The target was a ParB-like nuclease from Sphingomonadaceae, possibly a single domain of that protein.

Target sequence: MSTRNERRQRKKQLGRRVLDHPVTKRMKRNLREGGKAATEVFRLEGETPERHLYFDVYSMKKWAEAHGQLVVSTLCWERVNRMRSNGAIDEDRLANHTTKQQMEPIIIGIDAAGPGEDQILDGSHRFFAYAMAASAAGMEGAPLPLPAYALEPAEWRQFLIPRFIAKAMRFDETDDDMSADVADGFRA

Starting minibinder: MEFPEKYVKYEDENGEERHRWEPMSEEERRRRMALARRINRRLYGEEGDEVLLEFLEILRRARQ

Co-folded model of the target and the binder:
Amino acid sequence: MSTRNERRQRKKQLGRRVLDHPVTKRMKRNLREGGKAATEVFRLEGETPERHLYFDVYSMKKWAEAHGQLVVSTLCWERVNRMRSNGAIDEDRLANHTTKQQMEPIIIGIDAAGPGEDQILDGSHRFFAYAMAASAAGMEGAPLPLPAYALEPAEWRQFLIPRFIAKAMRFDETDDDMSADVADGFRA
Amino acid sequence: MEFPEKYVKYEDENGEERHRWEPMSEEERRRRMALARRINRRLYGEEGDEVLLEFLEILRRARQ
């Protein structure tokens, strides 16, 4: 059984581990540079809360723009239809997006949803907006170009927020507002 | 009428995937456009109509 002093020392050590962590320092710098919008976190839901992945979206976008390989992918209509049926696009999350850049490339994480399962890590709303415009143009089902940065596992892993930091910052408790989960799709 | 037709995929007699353009009803065209406008306005606010027009211009060129 831990003494009161031993529990206090463990709490202090955990606090220092969080505050001194390079990811914490990066996120604080993001806040100073770009305000609240630059602290956006994407939560990719796992089978249990312990398996959730949390991404530093602002840093990832900056890295992709500077170092990522821009590819022209083909718009996946199966993903669009899944997003329609799931109703996962929350209108409130749409309103919280950063300043728009027309046709800004999306970010795809190779194998981020599991082996052989790629995941949109940024730009799922832009992806859906483009798909709806394509539907209006009569091109639903067509093999349309979709500019993207495709990040390999070694590349997108550098933007993961360790779970103990996400917990200390309460991302797992307040993530309902930040749960723009790519797998959830569009809500009608 | 900027986009009077829709893309339709089918499989030919050799099992190969092909496509054709079919007329799209005015009702369906309006419904699709209204949804596209609503989504773009949500994402881009007051600029949403302009963004939608830019997407549509990109798509018009891609069809050619």

All structures and binding outcomes described here were predicted by computation, and none was measured.

The first step introduced K6N into the first strand of the binder, where the lysine had rested against G138 in a target loop. Predicted affinity was far lower than for the starting sequence, which remained the working design. The variant could not be placed reliably on the target. Asparagine is shorter than lysine and uncharged, so a loss of reach or charge may have mattered, although this small contact hardly explained so large an effect.

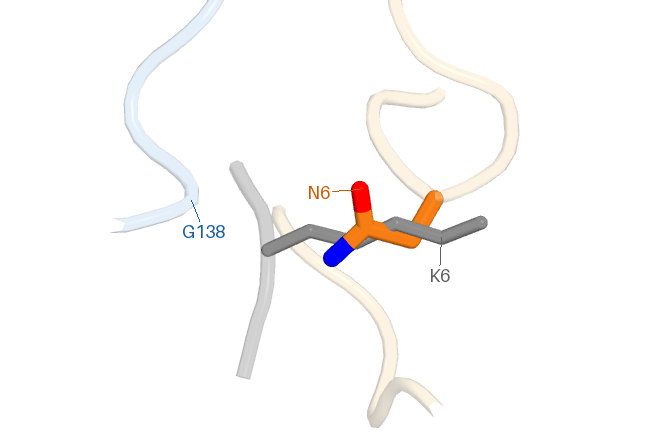
K6N overlaid on the earlier pose beside target G138, with the old side chain in gray, the new one in orange and target residues in blue. Here and below, any dashes link polar atoms that lie close in one sampled model; only those that persist from model to model count as bonds in the text.

Y44D altered a tyrosine in the binder's first helix that had only grazed the target's R126. The mutation was expected to reduce affinity sharply and was discarded. No dependable binding pose emerged. An aspartate might in principle have paired with the arginine, but the large ring may have been supporting the binder's own fold; its slight contact with the target gave no explanation.

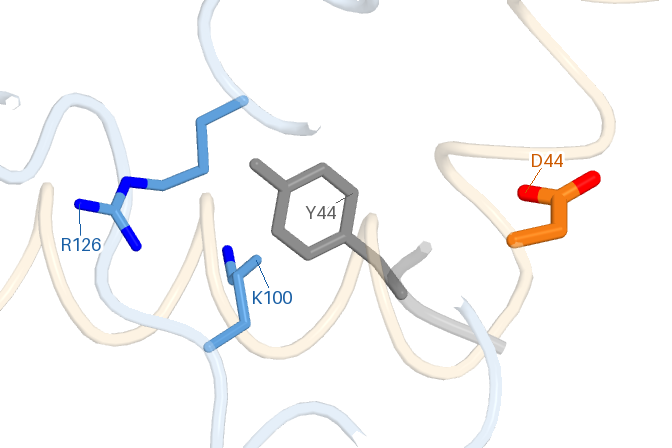
Y44D overlaid on the earlier pose, with target K100 and R126.

Y7F+R32A changed both the first strand and the first helix. Binder Y7 had formed a backbone-to-backbone hydrogen bond with target G138 and lain against M139, G141, A142 and P143, while binder R32 had hydrogen-bonded to the backbone of target S135 and leaned on S135 and A136. Computed binding went down steeply, and the pair was dropped. The position of the variant on the target was uncertain. Alanine could not have supplied the arginine's side-chain hydrogen bond, but this step could not separate that loss from removal of the tyrosine hydroxyl.

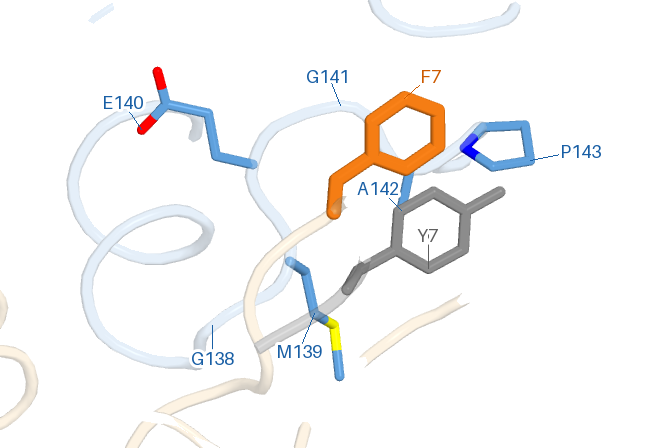
Y7F, from Y7F+R32A, overlaid on the earlier pose along target residues G138 to P143.

The next step, Y7F+L35R, combined the same strand mutation with replacement of a first-helix leucine that had sat against the target's M132. This variant scored far below the working design and was set aside. It too lacked a trustworthy pose. A charged arginine was plausibly a poor neighbour for methionine, yet Y7F was common to both double mutants and might have accounted for either result.

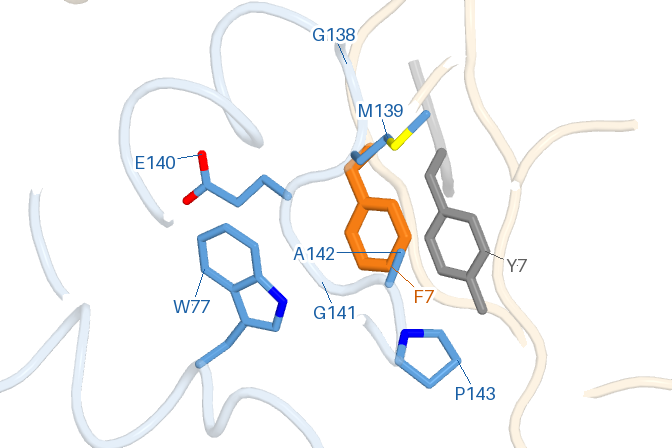
Y7F, from Y7F+L35R, overlaid on the earlier pose, with target W77 and G138 to P143.

In K9T+L59F, one mutation replaced a first-strand lysine that had brushed target G141. The other replaced a second-helix leucine nestled among the target's Y130, A133, A134, A137, M139 and L144. The variant was predicted to bind more tightly and became the working design. T9 remained marginal, and F59 kept the leucine's partners. Elsewhere, binder R63 gained a hydrogen bond to the backbone of target A137, while binder R42, F55 and L56 lost their packing against target E91, A129 and A133, respectively. The larger ring may have filled the hydrophobic hollow more completely, but neither mutation was tested alone, so the gain belonged to the pair.

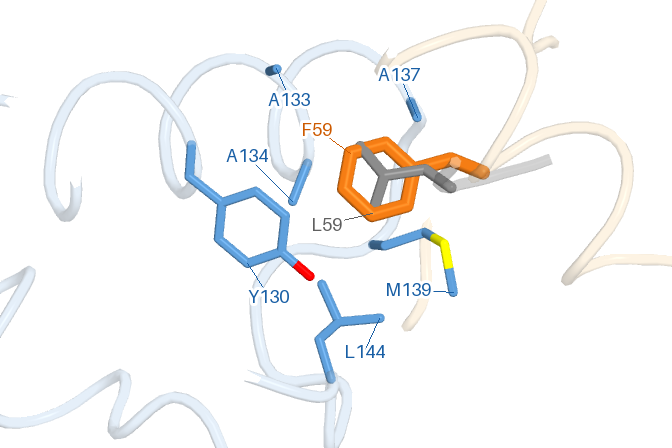
L59F among target Y130, A133, A134, A137, M139 and L144.

F3I fell in the loop near the binder's amino terminus, where the phenylalanine had covered target A137. Predicted affinity was lower, and F3 was retained. The isoleucine made no persistent contact with the target. Although it was also hydrophobic, its shorter, branched side chain probably could not span the gap as the ring had done.

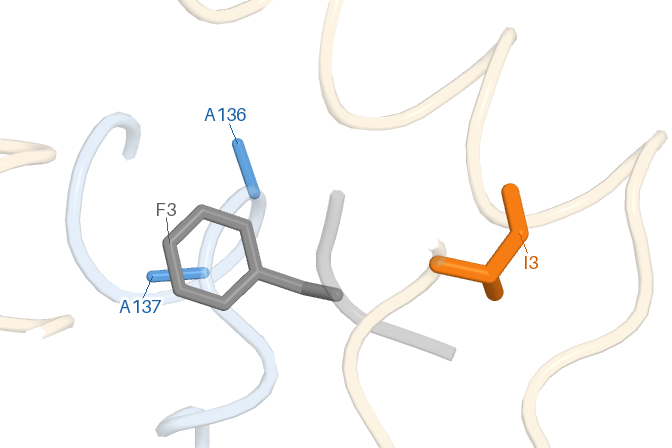
F3I beside target A136 and A137.

N40F replaced a first-helix asparagine that had scarcely reached the target's A129. Computed binding went up, and the mutation joined K9T+L59F in the working design. The new ring lay over target A129 and A133, and binder Y44 acquired a hydrogen bond to target Q102. Alanines leave a low, nonpolar surface on a helix, which a broad aromatic side chain was likely to cover better than a small polar amide.

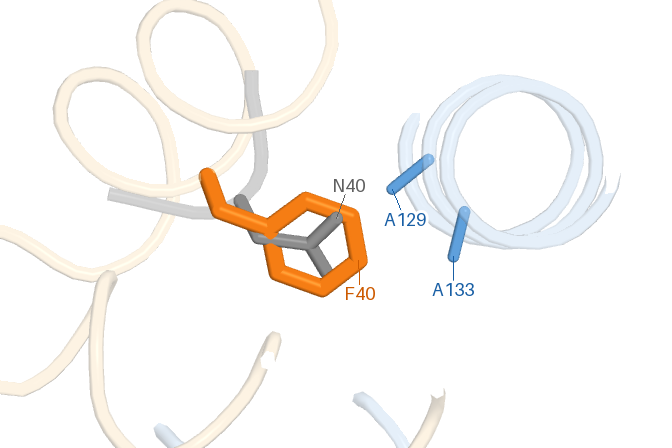
N40F next to target A129 and A133.

F3M+Y7K exchanged both the ring on target A137 and the tyrosine that had run along the target loop from G138 to P143. The double mutant was predicted to bind much more weakly and was not kept. No convincing complex was obtained. Flexible side chains may have been poor substitutes for flat rings on this largely nonpolar surface, although the share of each mutation was unknown.

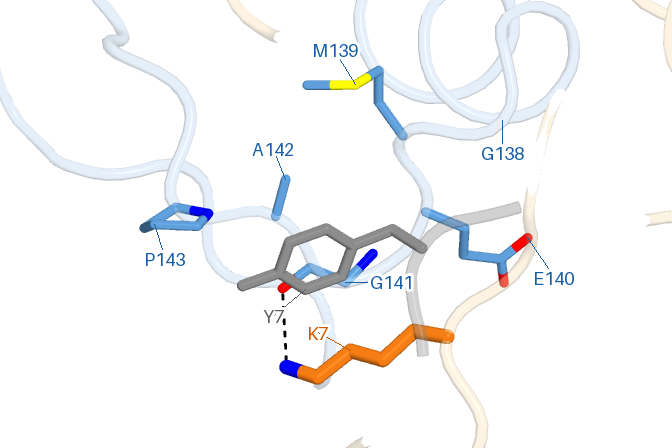
Y7K, from F3M+Y7K, alongside target residues G138 to P143.

Another paired step, F3Q+K6Y, changed the binder residues that had touched target A137 and G138, respectively. Its predicted affinity fell far short of that of the working design, which stayed unchanged. The binding arrangement could not be established. A ring at position 6 evidently did not make up for the one removed from position 3, and whether it did harm of its own could not be determined.

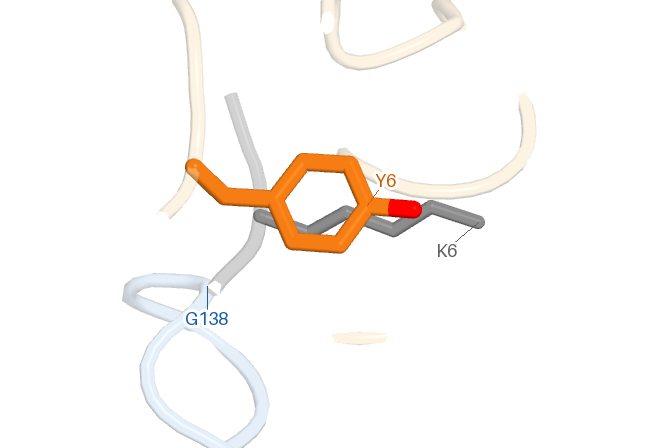
K6Y, from F3Q+K6Y, overlaid on the earlier pose near target G138.

L43D placed an acidic residue in the first helix, where the leucine had by then been packing against target H125. The mutation was expected to enhance affinity and was carried forward. D43 formed a salt bridge with target R93. Nearby, binder R38 and R42 gained hydrogen bonds to the backbones of target I89 and A88, respectively, and R42 also settled against R93, while binder I39 lost contact with I89. Position 43 bordered a polar target loop, where pairing opposite charges, together with these neighbouring adjustments, apparently outweighed the leucine's modest packing.

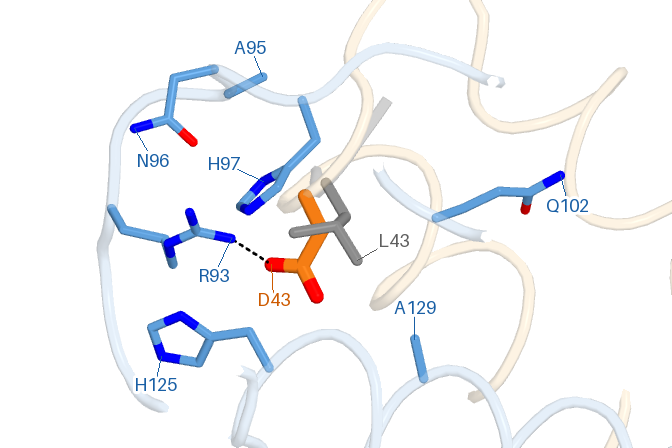
L43D with target R93, A95, N96, H97, Q102, H125 and A129.

R32Q changed only the first-helix arginine that had rested on target S135 and A136 and bonded to the S135 backbone. Computed binding dropped substantially, so the arginine stayed. The variant had no well-defined pose. Glutamine can donate hydrogen bonds but is shorter and neutral, which suggested that the site needed arginine's length or charge. That reading also fitted the earlier variant containing R32A.

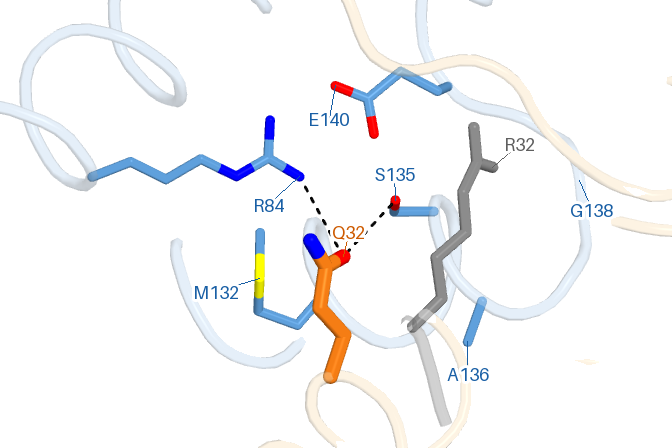
R32Q with target R84, M132, S135, A136, G138 and E140.

R38Y+I39K involved adjacent residues of the first helix. Binder R38 had made a salt bridge with target D90 as well as its hydrogen bond to the I89 backbone, and binder I39 had lain against target F128 and A129. The pair was expected to reduce affinity greatly and was rejected. The binder adopted a different pose, in which Y38 had no lasting target contact and K39 touched target M178. Losing a charge pair while putting a charge on a hydrophobic patch probably disfavored the original arrangement, though the two effects were not separated.

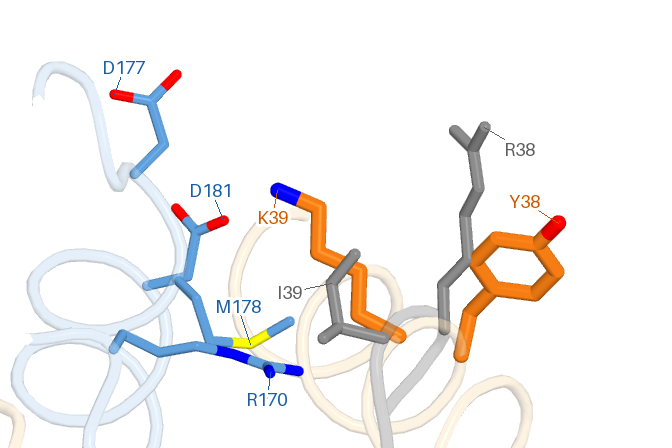
R38Y+I39K with the two binders superimposed, near target R170, D177, M178 and D181.

Y7F was then made alone, removing just the hydroxyl from the residue that had followed the target's G138 to P143 loop. The variant scored well below the working design, and tyrosine was kept. No reliable pose was found. The contacts did not explain this, because phenylalanine retains both the ring and the backbone groups that had bonded to G138. The hydroxyl may have helped to orient the strand. Y7F could therefore have been enough to cause the predicted losses in both earlier pairs that contained it, leaving R32A and L35R individually unresolved.

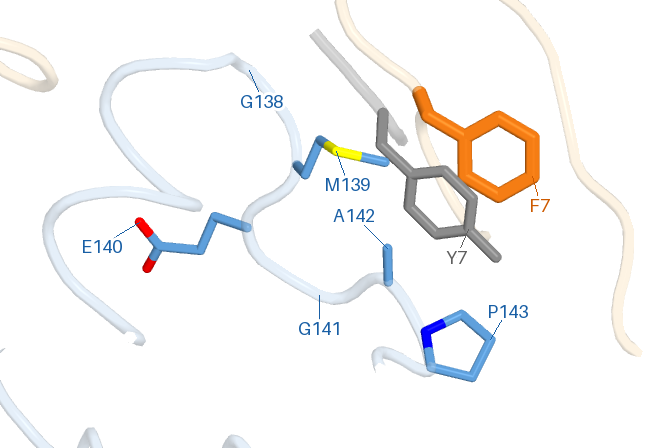
Y7F alone, overlaid on the earlier pose along target residues G138 to P143.

F3Q was likewise examined singly, replacing the ring that had covered target A137. Predicted affinity was much lower, and the mutation was not adopted. The model could not settle on a placement for the binder. Together with the milder decline for isoleucine, this suggested that position 3 needed both reach and nonpolar character. It also meant that the result for F3Q+K6Y said little about K6Y.

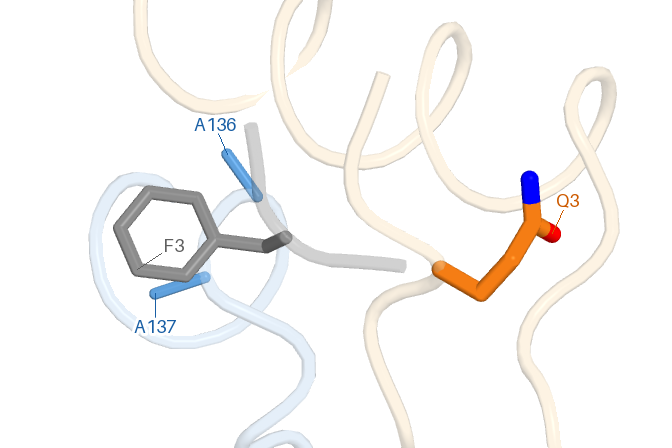
F3Q overlaid on the earlier pose, beside target A136 and A137.

E5Q+E54R replaced two peripheral glutamates of the binder. E5, in the first strand, had only skimmed target A137 and G138, and E54, in the second helix, had by then been at the fringe of target T99. This variant was predicted to bind far more weakly and was discarded. Its pose was unresolved. Such faint contacts did not account for the result; the shift toward positive charge may have disturbed the binder itself or its approach to the target.

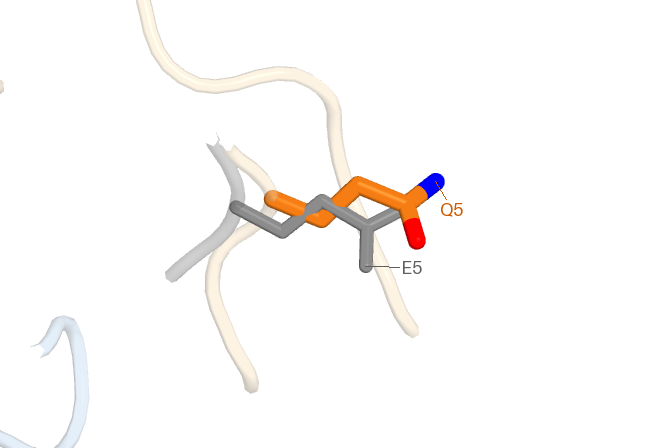
E5Q, from E5Q+E54R, overlaid on the earlier pose, with no target residue close enough to be drawn.

The best design overall thus carried K9T+N40F+L43D+L59F. Its predicted affinity was far higher than that of the starting sequence, and its interface was modelled with confidence.

Final sequence: MEFPEKYVTYEDENGEERHRWEPMSEEERRRRMALARRIFRRDYGEEGDEVLLEFLEIFRRARQ

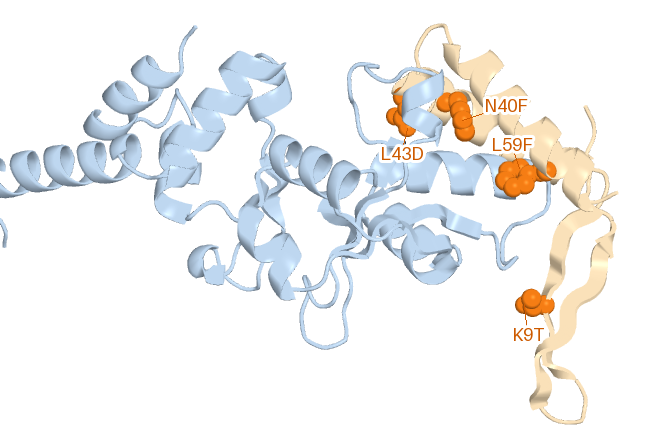
The final complex, with the target in pale blue, the binder in pale orange and side chains that differ from the start as orange spheres.

Taken together, the predictions favored broad hydrophobic coverage of the target surface from F128 to A137 and the adjoining M139 and L144. In the binder, F40 lay over the exposed alanines and F59, introduced together with T9, occupied the neighbouring hollow. L35, I39 and F55 added nonpolar packing, while F3 and Y7 held target A137 and the loop beyond it. Around this core, the predictions favored long basic side chains able to reach the target backbone, as at binder R32, R38, R42 and R63, and complementary charges, with binder R38 facing target D90 and binder D43 facing target R93.

The predictions argued against replacing the ring at binder position 3, removing the hydroxyl of Y7, or shortening K6 or R32. Variants that put charge at the nonpolar positions 35 and 39 or removed E5 and E54 also fared poorly, though only as paired mutations. Finally, the large predicted loss with Y44D cautioned against treating a residue as dispensable merely because it made little contact with the target.